# Mutations in a minibinder against a WYL domain-containing protein

The target was a WYL domain-containing protein from Acidobacteriota, possibly just one domain of it.

Target sequence: MENFRQFEAGPDPFGRTWKVYFKWLQTAISLRHSDTVDVKFELRDDGTRMEKTIAMPHVDLLELSRKAGRPLTDAWCSRLAASHLKHLIETAEDLEKDLVTVSPEDLARYDAQFEEALHSARSH

Starting minibinder sequence: SRIETFVPFLAPLLEPGGTDEEESYEVITEFKKYLREPLKEASIDTVIKDLIEAVKLYGEQDPAYDFTGVQDGDSFVVKNKDGNLRLRIEIPQ

Here is the predicted structure of the unmutated complex.
Amino acid sequence: MENFRQFEAGPDPFGRTWKVYFKWLQTAISLRHSDTVDVKFELRDDGTRMEKTIAMPHVDLLELSRKAGRPLTDAWCSRLAASHLKHLIETAEDLEKDLVTVSPEDLARYDAQFEEALHSARSH
Amino acid sequence: SRIETFVPFLAPLLEPGGTDEEESYEVITEFKKYLREPLKEASIDTVIKDLIEAVKLYGEQDPAYDFTGVQDGDSFVVKNKDGNLRLRIEIPQ
């Protein structure tokens, strides 16, 4: 997903299409839990507004960055988070959760999809 | 002072996204070790106030960054002028 700042996701399992707006990105350090990069989005559907935070463990981002040859940047992290949020909306997975952590397998899958999309665009 | 000691830990974490993520990980690891010592002697509120002052001191050294530190419960949060939250440190009892 190239435009993480504003996009549409859906339809969800209830037939709704959500307008998604990037709010912020942070590095979250915890003395008790894993360190993460967190990205917050606002979701809007007519009269409904909600927020979701997508958390990505820093060690998993670093490992993917090394393996894939990607600079670990805010934009790259935000695109990964947006891709996971799009998945959550379309499947209604983790609907009740305000904060969702992404698996390293999902991170790798989303990054691979970026490369495929870029390759296809250049083939035009 | 504690405030001055916080600045070299905070500065690498508040810089724009870089190319050396191993350095960031090492800074985070050392910062977490250091934070445990002030928490033995001072309240969470006091440590967070010192972190807020350290962000202010850092901003005086680099006017290109306009960061503001705030307390959010038992967490220390840094925001920039562009609306991005940059850093959160959770300091549980």
């Amino acid at each position: 997903m190239e435009n993480f700042r504003q996009f549409e996701a859906g339809p969800d399992p209830f037939g709704r299409t959500w307008k998604v707006y990037f709010k912020w990105l942070q590095t979250a350090i915890s003395l008790r839990h894993s360190d993460t990069v967190d990205v917050k989005f606002e979701l809007r559907d007519d009269g409904t507004r909600m927020e979701k935070t997508i958390a990505m463990p820093h060690v998993d981002l670093l490992e993917l960055s090394r393996k894939a040859g990607r600079p670990l940047t805010d934009a790259w992290c935000s695109r990964l988070a947006a891709s996971h949020l799009k998945h959550l909306i379309e499947t209604a997975e983790d609907l009740e959760k305000d904060l969702v952590t992404v698996s390293p397998e999902d991170l790798a899958r989303y990054d691979a999809q970026f490369e495929e999309a870029l390759h296809s665009a250049r083939s035009h | 002072s504690r405030i001055e000691t916080f600045v070299p830990f905070l500065a690498p974490l508040l810089e724009p996204g870089g190319t050396d993520e191993e350095e960031s990980y090492e800074v985070i690891t050392e910062f977490k070790k250091y934070l445990r010592e002030p928490l033995k002697e001072a309240s969470i509120d006091t440590v967070i106030k010192d972190l807020i002052e350290a962000v202010k001191l850092y901003g005086e050294q680099d006017p290109a960054y306009d960061f503001t530190g705030v307390q959010d419960g038992d967490s220390f949060v840094v925001k920039n002028k562009d609306g991005n939250l940059r850093l959160r440190i959770e300091i549980p009892q």

The structures and binding effects described here, however plausible, were all computed rather than measured.

1. The K32N mutant was predicted to bind less strongly than the starting design, which remained the template (the best design so far, on which each mutant was built). In helix 2 of the binder, K32 had lain against target I29, L31 and D35, forming a salt bridge with D35 and a hydrogen bond to the backbone of target S30. The mutant could not be placed reliably, but a short, neutral asparagine would lack both the reach and the charge of lysine.

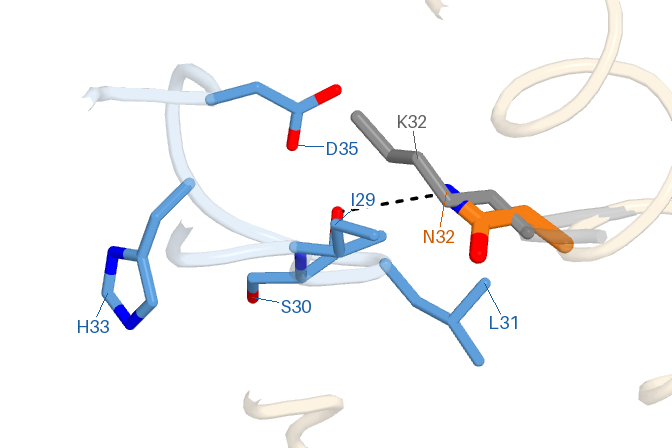
Binder mutation K32N beside target I29, S30, L31 and D35, with the old side chain gray, the new one orange and target residues blue. Here and below, any dashes link polar atoms that lie close in one sampled model; the description keeps to bonds found in a majority of the models.

2. With K32Q and E90D together, predicted affinity sank below the template's. E90, in binder strand 3, had made backbone hydrogen bonds with target I29 and L31 and a further hydrogen bond to target S30. Glutamine removed the charge at position 32, while aspartate shortened the acid at 90. No dependable binding geometry emerged, and this pair alone could not show which mutation was responsible.

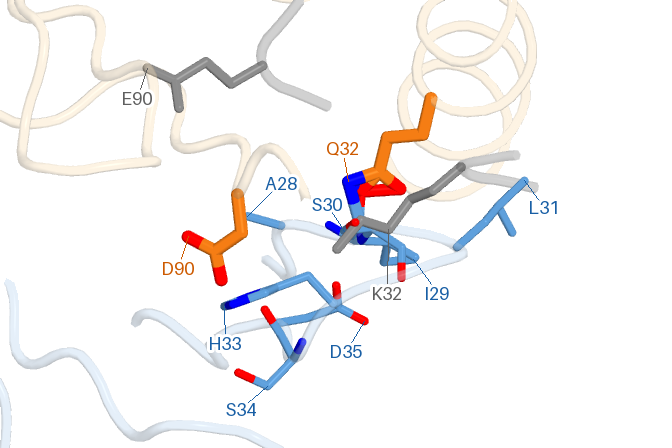
Binder mutations K32Q and E90D with target I29, S30, L31 and D35.

3. Next came L13E, and the predicted call was reduced binding. L13, in binder helix 1, had only grazed target I29, so its direct contact explained little, and the mutant's position on the target was uncertain. One possibility is that a charge in place of leucine disturbed the binder's own hydrophobic packing.

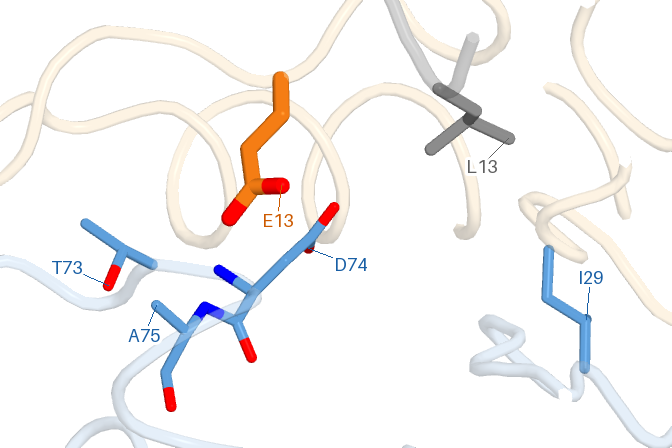
The L13E mutant laid onto the template's pose, near target I29, T73, D74 and A75.

4. Mutant R86F, assessed against the target, showed a computed loss in affinity. R86, in binder strand 3, had paired its backbone with target T27 and formed a salt bridge with target D74. Phenylalanine may have been a poor fit for this polar setting, although there was no trustworthy model of the mutant complex to confirm it. The starting design stayed as the template.

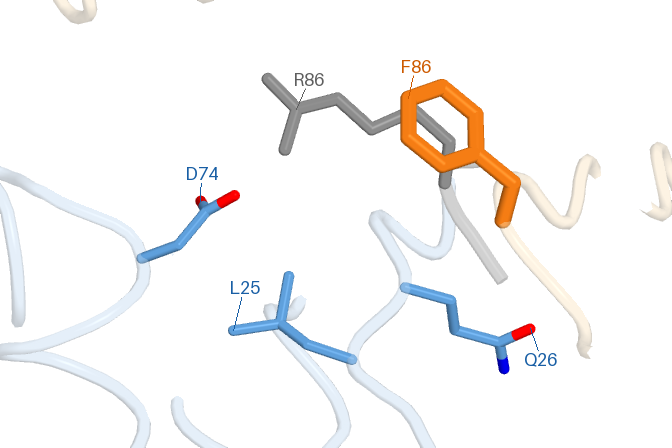
Binder mutation R86F with target L25, Q26 and D74.

5. In the L85N mutant, the predicted interaction with the target was greatly strengthened. Leucine, in the binder loop leading into strand 3, had rested against target W24 and Q26. Asparagine kept both contacts and added a hydrogen bond to Q26, suggesting that an amide suited this glutamine better than a hydrocarbon of similar size did. Elsewhere, binder E90 gained a hydrogen bond to target H33, and binder R86 lost its salt bridge with target D74, so that bridge was apparently dispensable. L85N became part of the template.

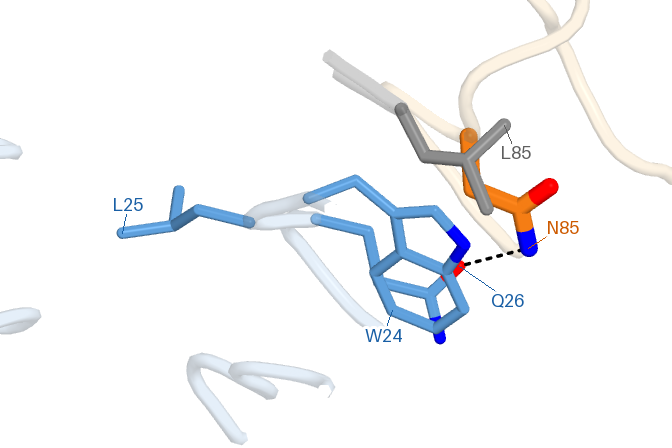
Binder mutation L85N with target W24, L25 and Q26.

6. In the modelled complex, the mutant carrying K32R and N85L bound far less favorably than the template. N85L undid the previous gain by removing the amide that had bonded to target Q26. K32R kept the positive charge that had paired with target D35, but on a broader group. The binder found no convincing placement, and since the reversion could have accounted for the drop by itself, arginine's own effect remained unknown.

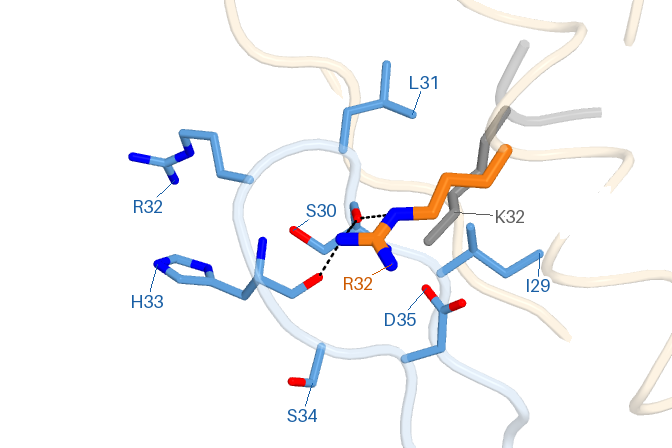
Binder mutation K32R with target I29, S30, L31 and D35.

7. The mutant combining N84Y and L87T was predicted to bind far less strongly. At binder loop position 84, tyrosine lay against target W24, as asparagine had. In strand 3, binder L87 had packed against target T27 and I29, whereas threonine only brushed those residues and Q26. Lost hydrophobic packing from the smaller, more polar side chain was a plausible cause, but neither mutation was tried alone.

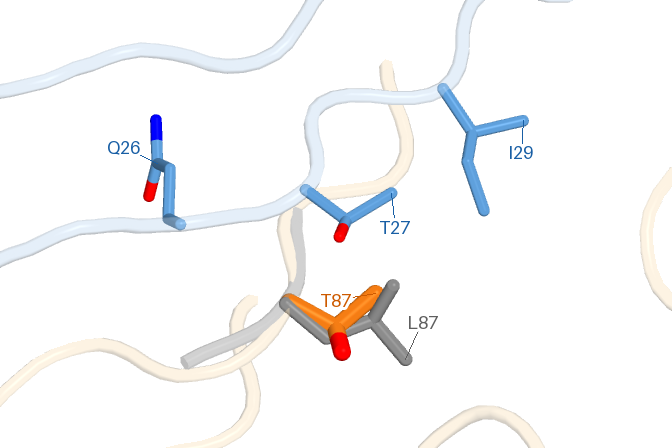
Binder mutation L87T with target Q26, T27 and I29.

8. The E21Y mutant's predicted affinity rose above the template's. In binder helix 2, glutamate had contacted only target L72. Tyrosine reached target V37, H58, L72, T73 and D74, with a hydrogen bond to D74 and a backbone hydrogen bond to H58. An aromatic ring with a hydroxyl tip probably suited this mix of hydrophobic and polar residues, and it also removed a negative charge near an aspartate. Although binder E90 lost its hydrogen bond to target H33, E21Y joined L85N in the template.

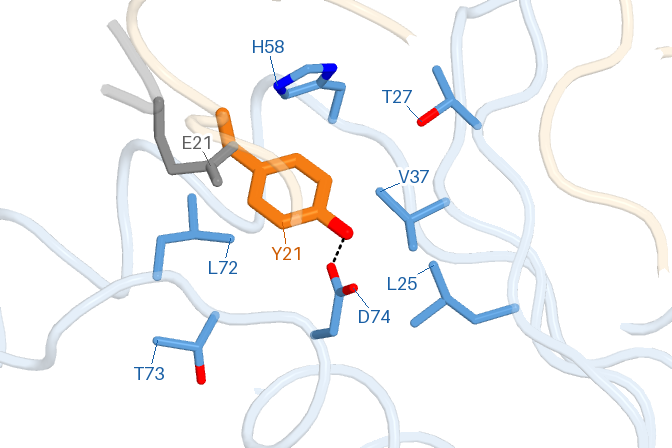
Binder mutation E21Y with target V37, H58, L72, T73 and D74.

9. For Y21L with R88V, the predicted call was little change in binding. Leucine kept contact with target V37 and L72 and the backbone hydrogen bond to H58, but lost tyrosine's other contacts, including the bond to D74. In binder strand 3, valine preserved the backbone pairing with target T27 and I29 and added packing against Q26 and A28. Valine favors strands, so a gain at 88 may have offset a loss at 21, though the effects were not separated. Neither mutation was kept.

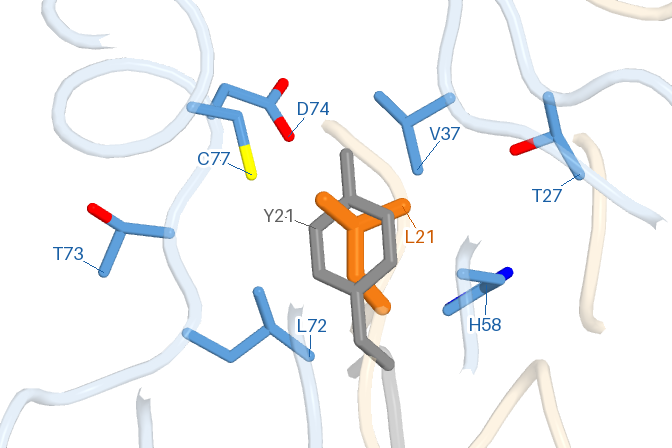
Binder mutation Y21L with target V37, H58, L72 and D74.

10. Mutant I28L came out with a large computed loss in affinity. In binder helix 2, isoleucine had sat against target I29, and leucine touched both I29 and T27. Binder K32 lost its hydrogen bond to the backbone of target S30, while binder E90 regained one to target H33. These modest shifts did not explain so large a drop. Moving the side chain's branch point may have altered how the helix sat.

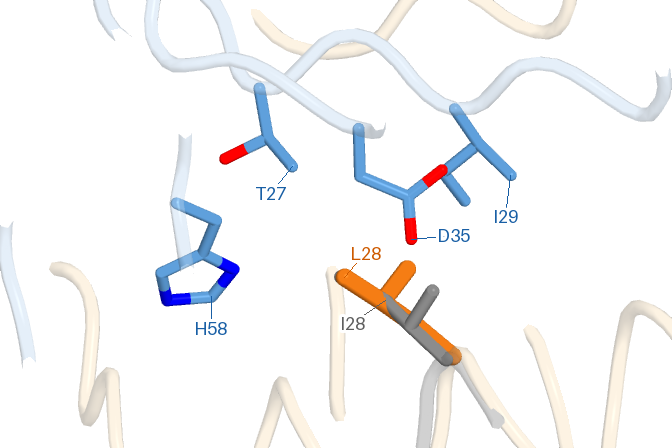
Binder mutation I28L with target T27, I29, D35 and H58.

11. With R36H and R88P together, the predicted interaction was greatly weakened. R36, in binder helix 2, had made only glancing contact with target L31, while binder R88 had formed backbone hydrogen bonds with target T27 and I29. Proline has no backbone amide hydrogen and tends to distort strands, so it could have broken that pairing. This remained an inference, as the complex could not be modelled with confidence and R36H was never isolated.

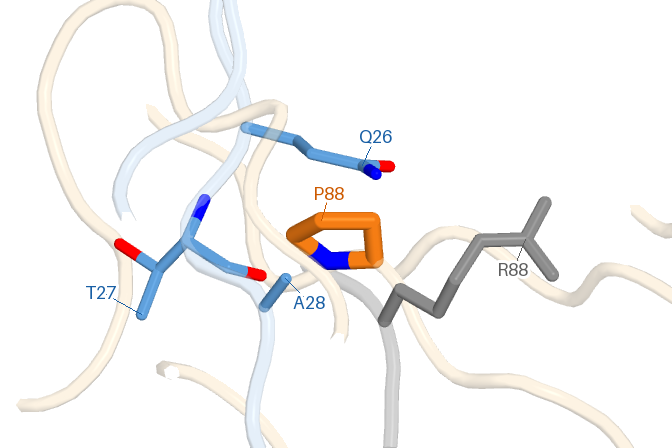
Binder mutation R88P, with the mutant laid onto the template's pose beside target Q26, T27 and A28.

12. In the modelled complex, the E90D mutant bound about as favorably as the template. Aspartate retained the backbone hydrogen bonds with target I29 and L31 but gave up the hydrogen bond and packing with S30. Binder Y21 also stopped packing against target H58. The S30 contacts thus seemed to matter little, which cast suspicion on K32Q in mutant 2, albeit on an earlier template. E90 was retained.

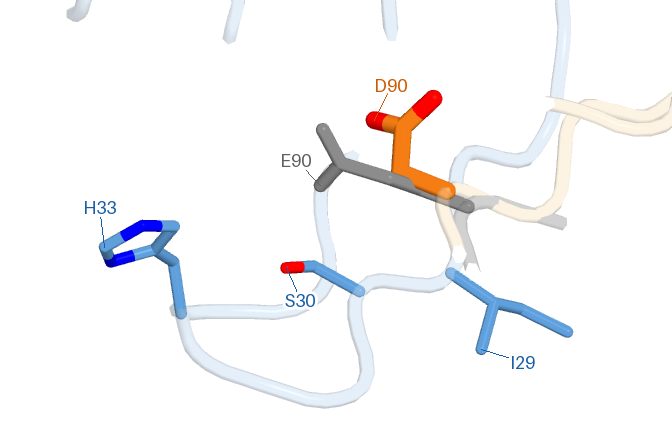
Binder mutation E90D with target I29, S30 and H33.

13. The E90N mutant was predicted to bind less strongly. Asparagine kept the backbone pairing and still touched target S30, though without the hydrogen bond. Binder F31 and R36 gained contacts with target I29 and L31, respectively, and binder Y21 lost its packing against target D74. Since the similarly sized aspartate had lost the same hydrogen bond at no clear cost, the missing negative charge was the likelier cause, perhaps because target R32 lay nearby.

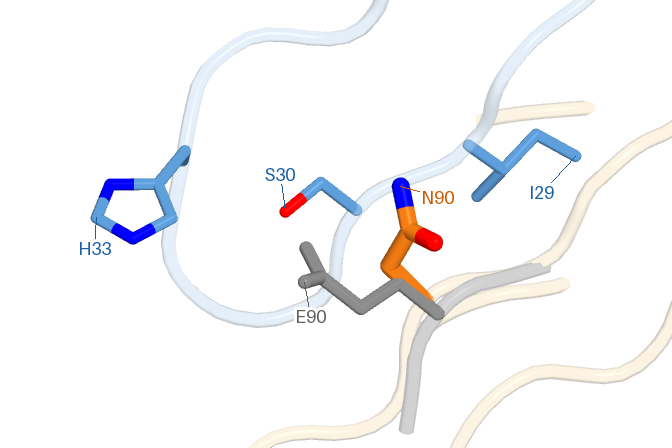
Binder mutation E90N with target I29, S30 and H33.

14. The T19N mutant's predicted affinity stayed roughly level with the template's. Threonine, in the binder loop before helix 2, had only skimmed target T27, L72 and D74. Asparagine settled against D74 and hydrogen-bonded to it. The new bond may merely have repaid the cost of taking polar groups out of water, and the mutation was not carried forward.

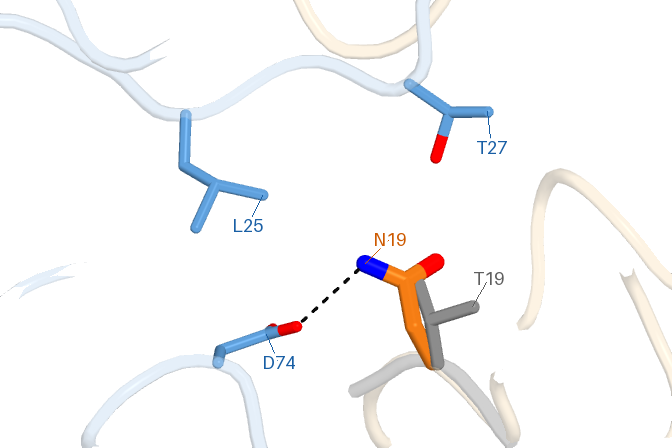
Binder mutation T19N with target L25, T27 and D74.

15. Next was I28M, for which the predicted call was essentially unchanged binding. Methionine kept the contact with target I29 and extended to D35 and H58, while binder K32 lost its hydrogen bond to the backbone of target S30. I28L had lost that bond too, so its absence alone could not explain leucine's result. Flexible, unbranched methionine perhaps adapted to a space that leucine fitted poorly. The template kept I28.

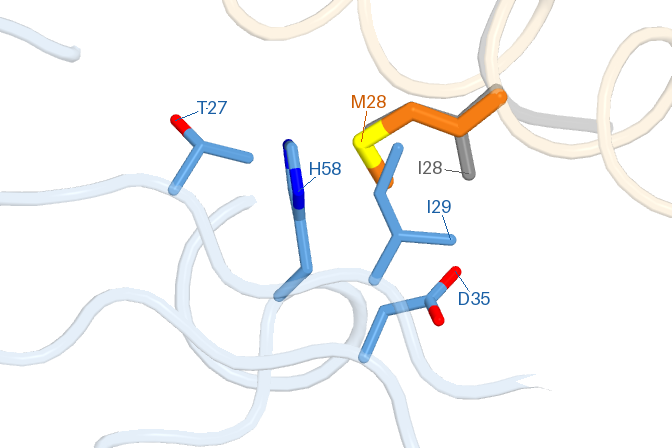
Binder mutation I28M with target T27, I29, D35 and H58.

16. Mutant Y21I, assessed against the target, gave a computed loss in affinity. Of tyrosine's contacts, isoleucine retained only target L72, and the hydrogen bonds to target H58 and D74 both disappeared. Binder R36 gained packing against target L31, apparently without making up the difference. The shorter, branched side chain seemed unable to span the patch that the ring had covered.

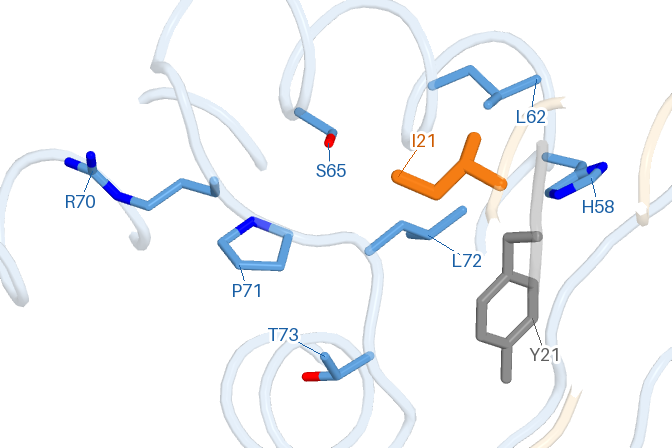
Binder mutation Y21I with target H58, L62, L72 and T73.

17. In the Y21M mutant, the predicted interaction was weakened. Methionine touched target L25, V37, L72, D74 and C77 and kept the backbone hydrogen bond to H58. However, it lost the packing against target H58 and T73 and the hydrogen bond to D74. Reach alone therefore seemed insufficient, and tyrosine's rigid ring, its hydroxyl or both probably contributed.

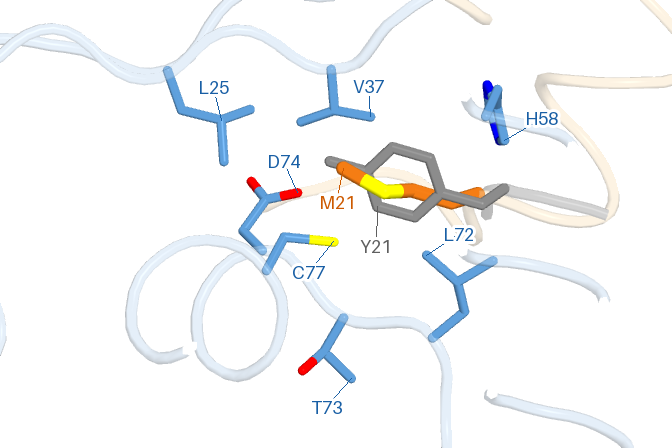
Binder mutation Y21M with target L25, V37, H58, L72, D74 and C77.

18. In the modelled complex, the mutant carrying I91L and P92R bound more favorably than the template. In the binder's C-terminal loop, leucine at 91 touched target L31 more lightly than isoleucine had. Proline at 92 had grazed target L31 and R32, whereas arginine lay against R32 despite their like charges. Meanwhile, binder E90 gained a salt bridge with target R32, and binder R36 and Q93 packed against target L31. A rearranged tail may have gained enough to outweigh the repulsion, but neither mutation could be credited alone. Both were kept.

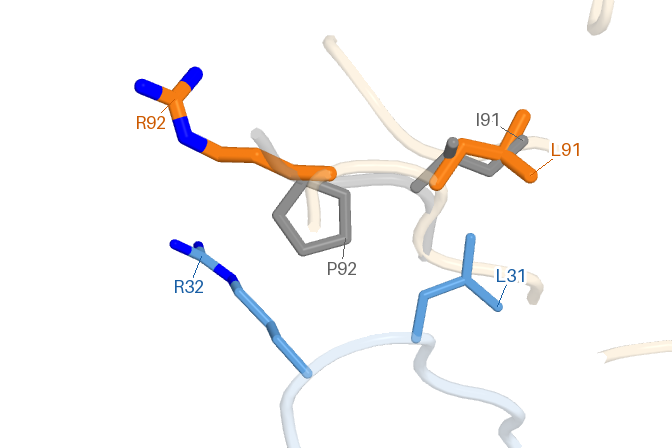
Binder mutations I91L and P92R with target L31 and R32.

The best design overall was mutant 18, which carried E21Y, L85N, I91L and P92R. It had a confidently modelled interface and was predicted to bind far better than the starting design.

Final sequence: SRIETFVPFLAPLLEPGGTDYEESYEVITEFKKYLREPLKEASIDTVIKDLIEAVKLYGEQDPAYDFTGVQDGDSFVVKNKDGNNRLRIELRQ

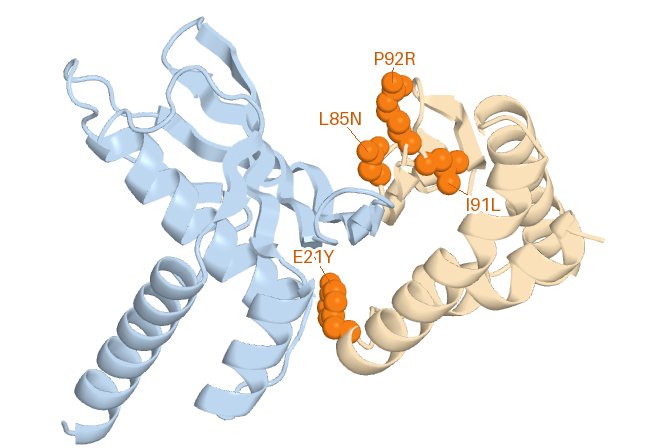
The whole final complex, with the target pale blue, the binder pale orange and the side chains that differ from the start as orange spheres.

For this target, the predictions favored a binder strand that paired through the backbones of positions 86, 88 and 90 with target T27, I29 and L31, while hydrophobic binder residues L87 and I89 covered target I29. Along that strand, they preferred an acid to asparagine at 90 and arginine to phenylalanine at 86. Just before it, they strongly favored asparagine at 85, where it could hydrogen-bond to target Q26. After it, they favored L91 and R92 as a pair.

In binder helix 2, the predictions favored tyrosine at 21 to span target V37, L72 and D74, with binder Y25, which was never varied, resting on target H58, V59 and L62. Position 28 accepted isoleucine or methionine against target I29. Lysine at 32 paired with target D35, and every mutant that replaced it fared worse.

The predictions argued against leucine at binder position 28, asparagine at 32, isoleucine or methionine at 21, and glutamate at 13. Threonine at 87 and proline at 88 also looked risky, although each was tried only alongside another mutation. Extra contacts were not enough by themselves, since both T19N and I28M added some without improving predicted binding.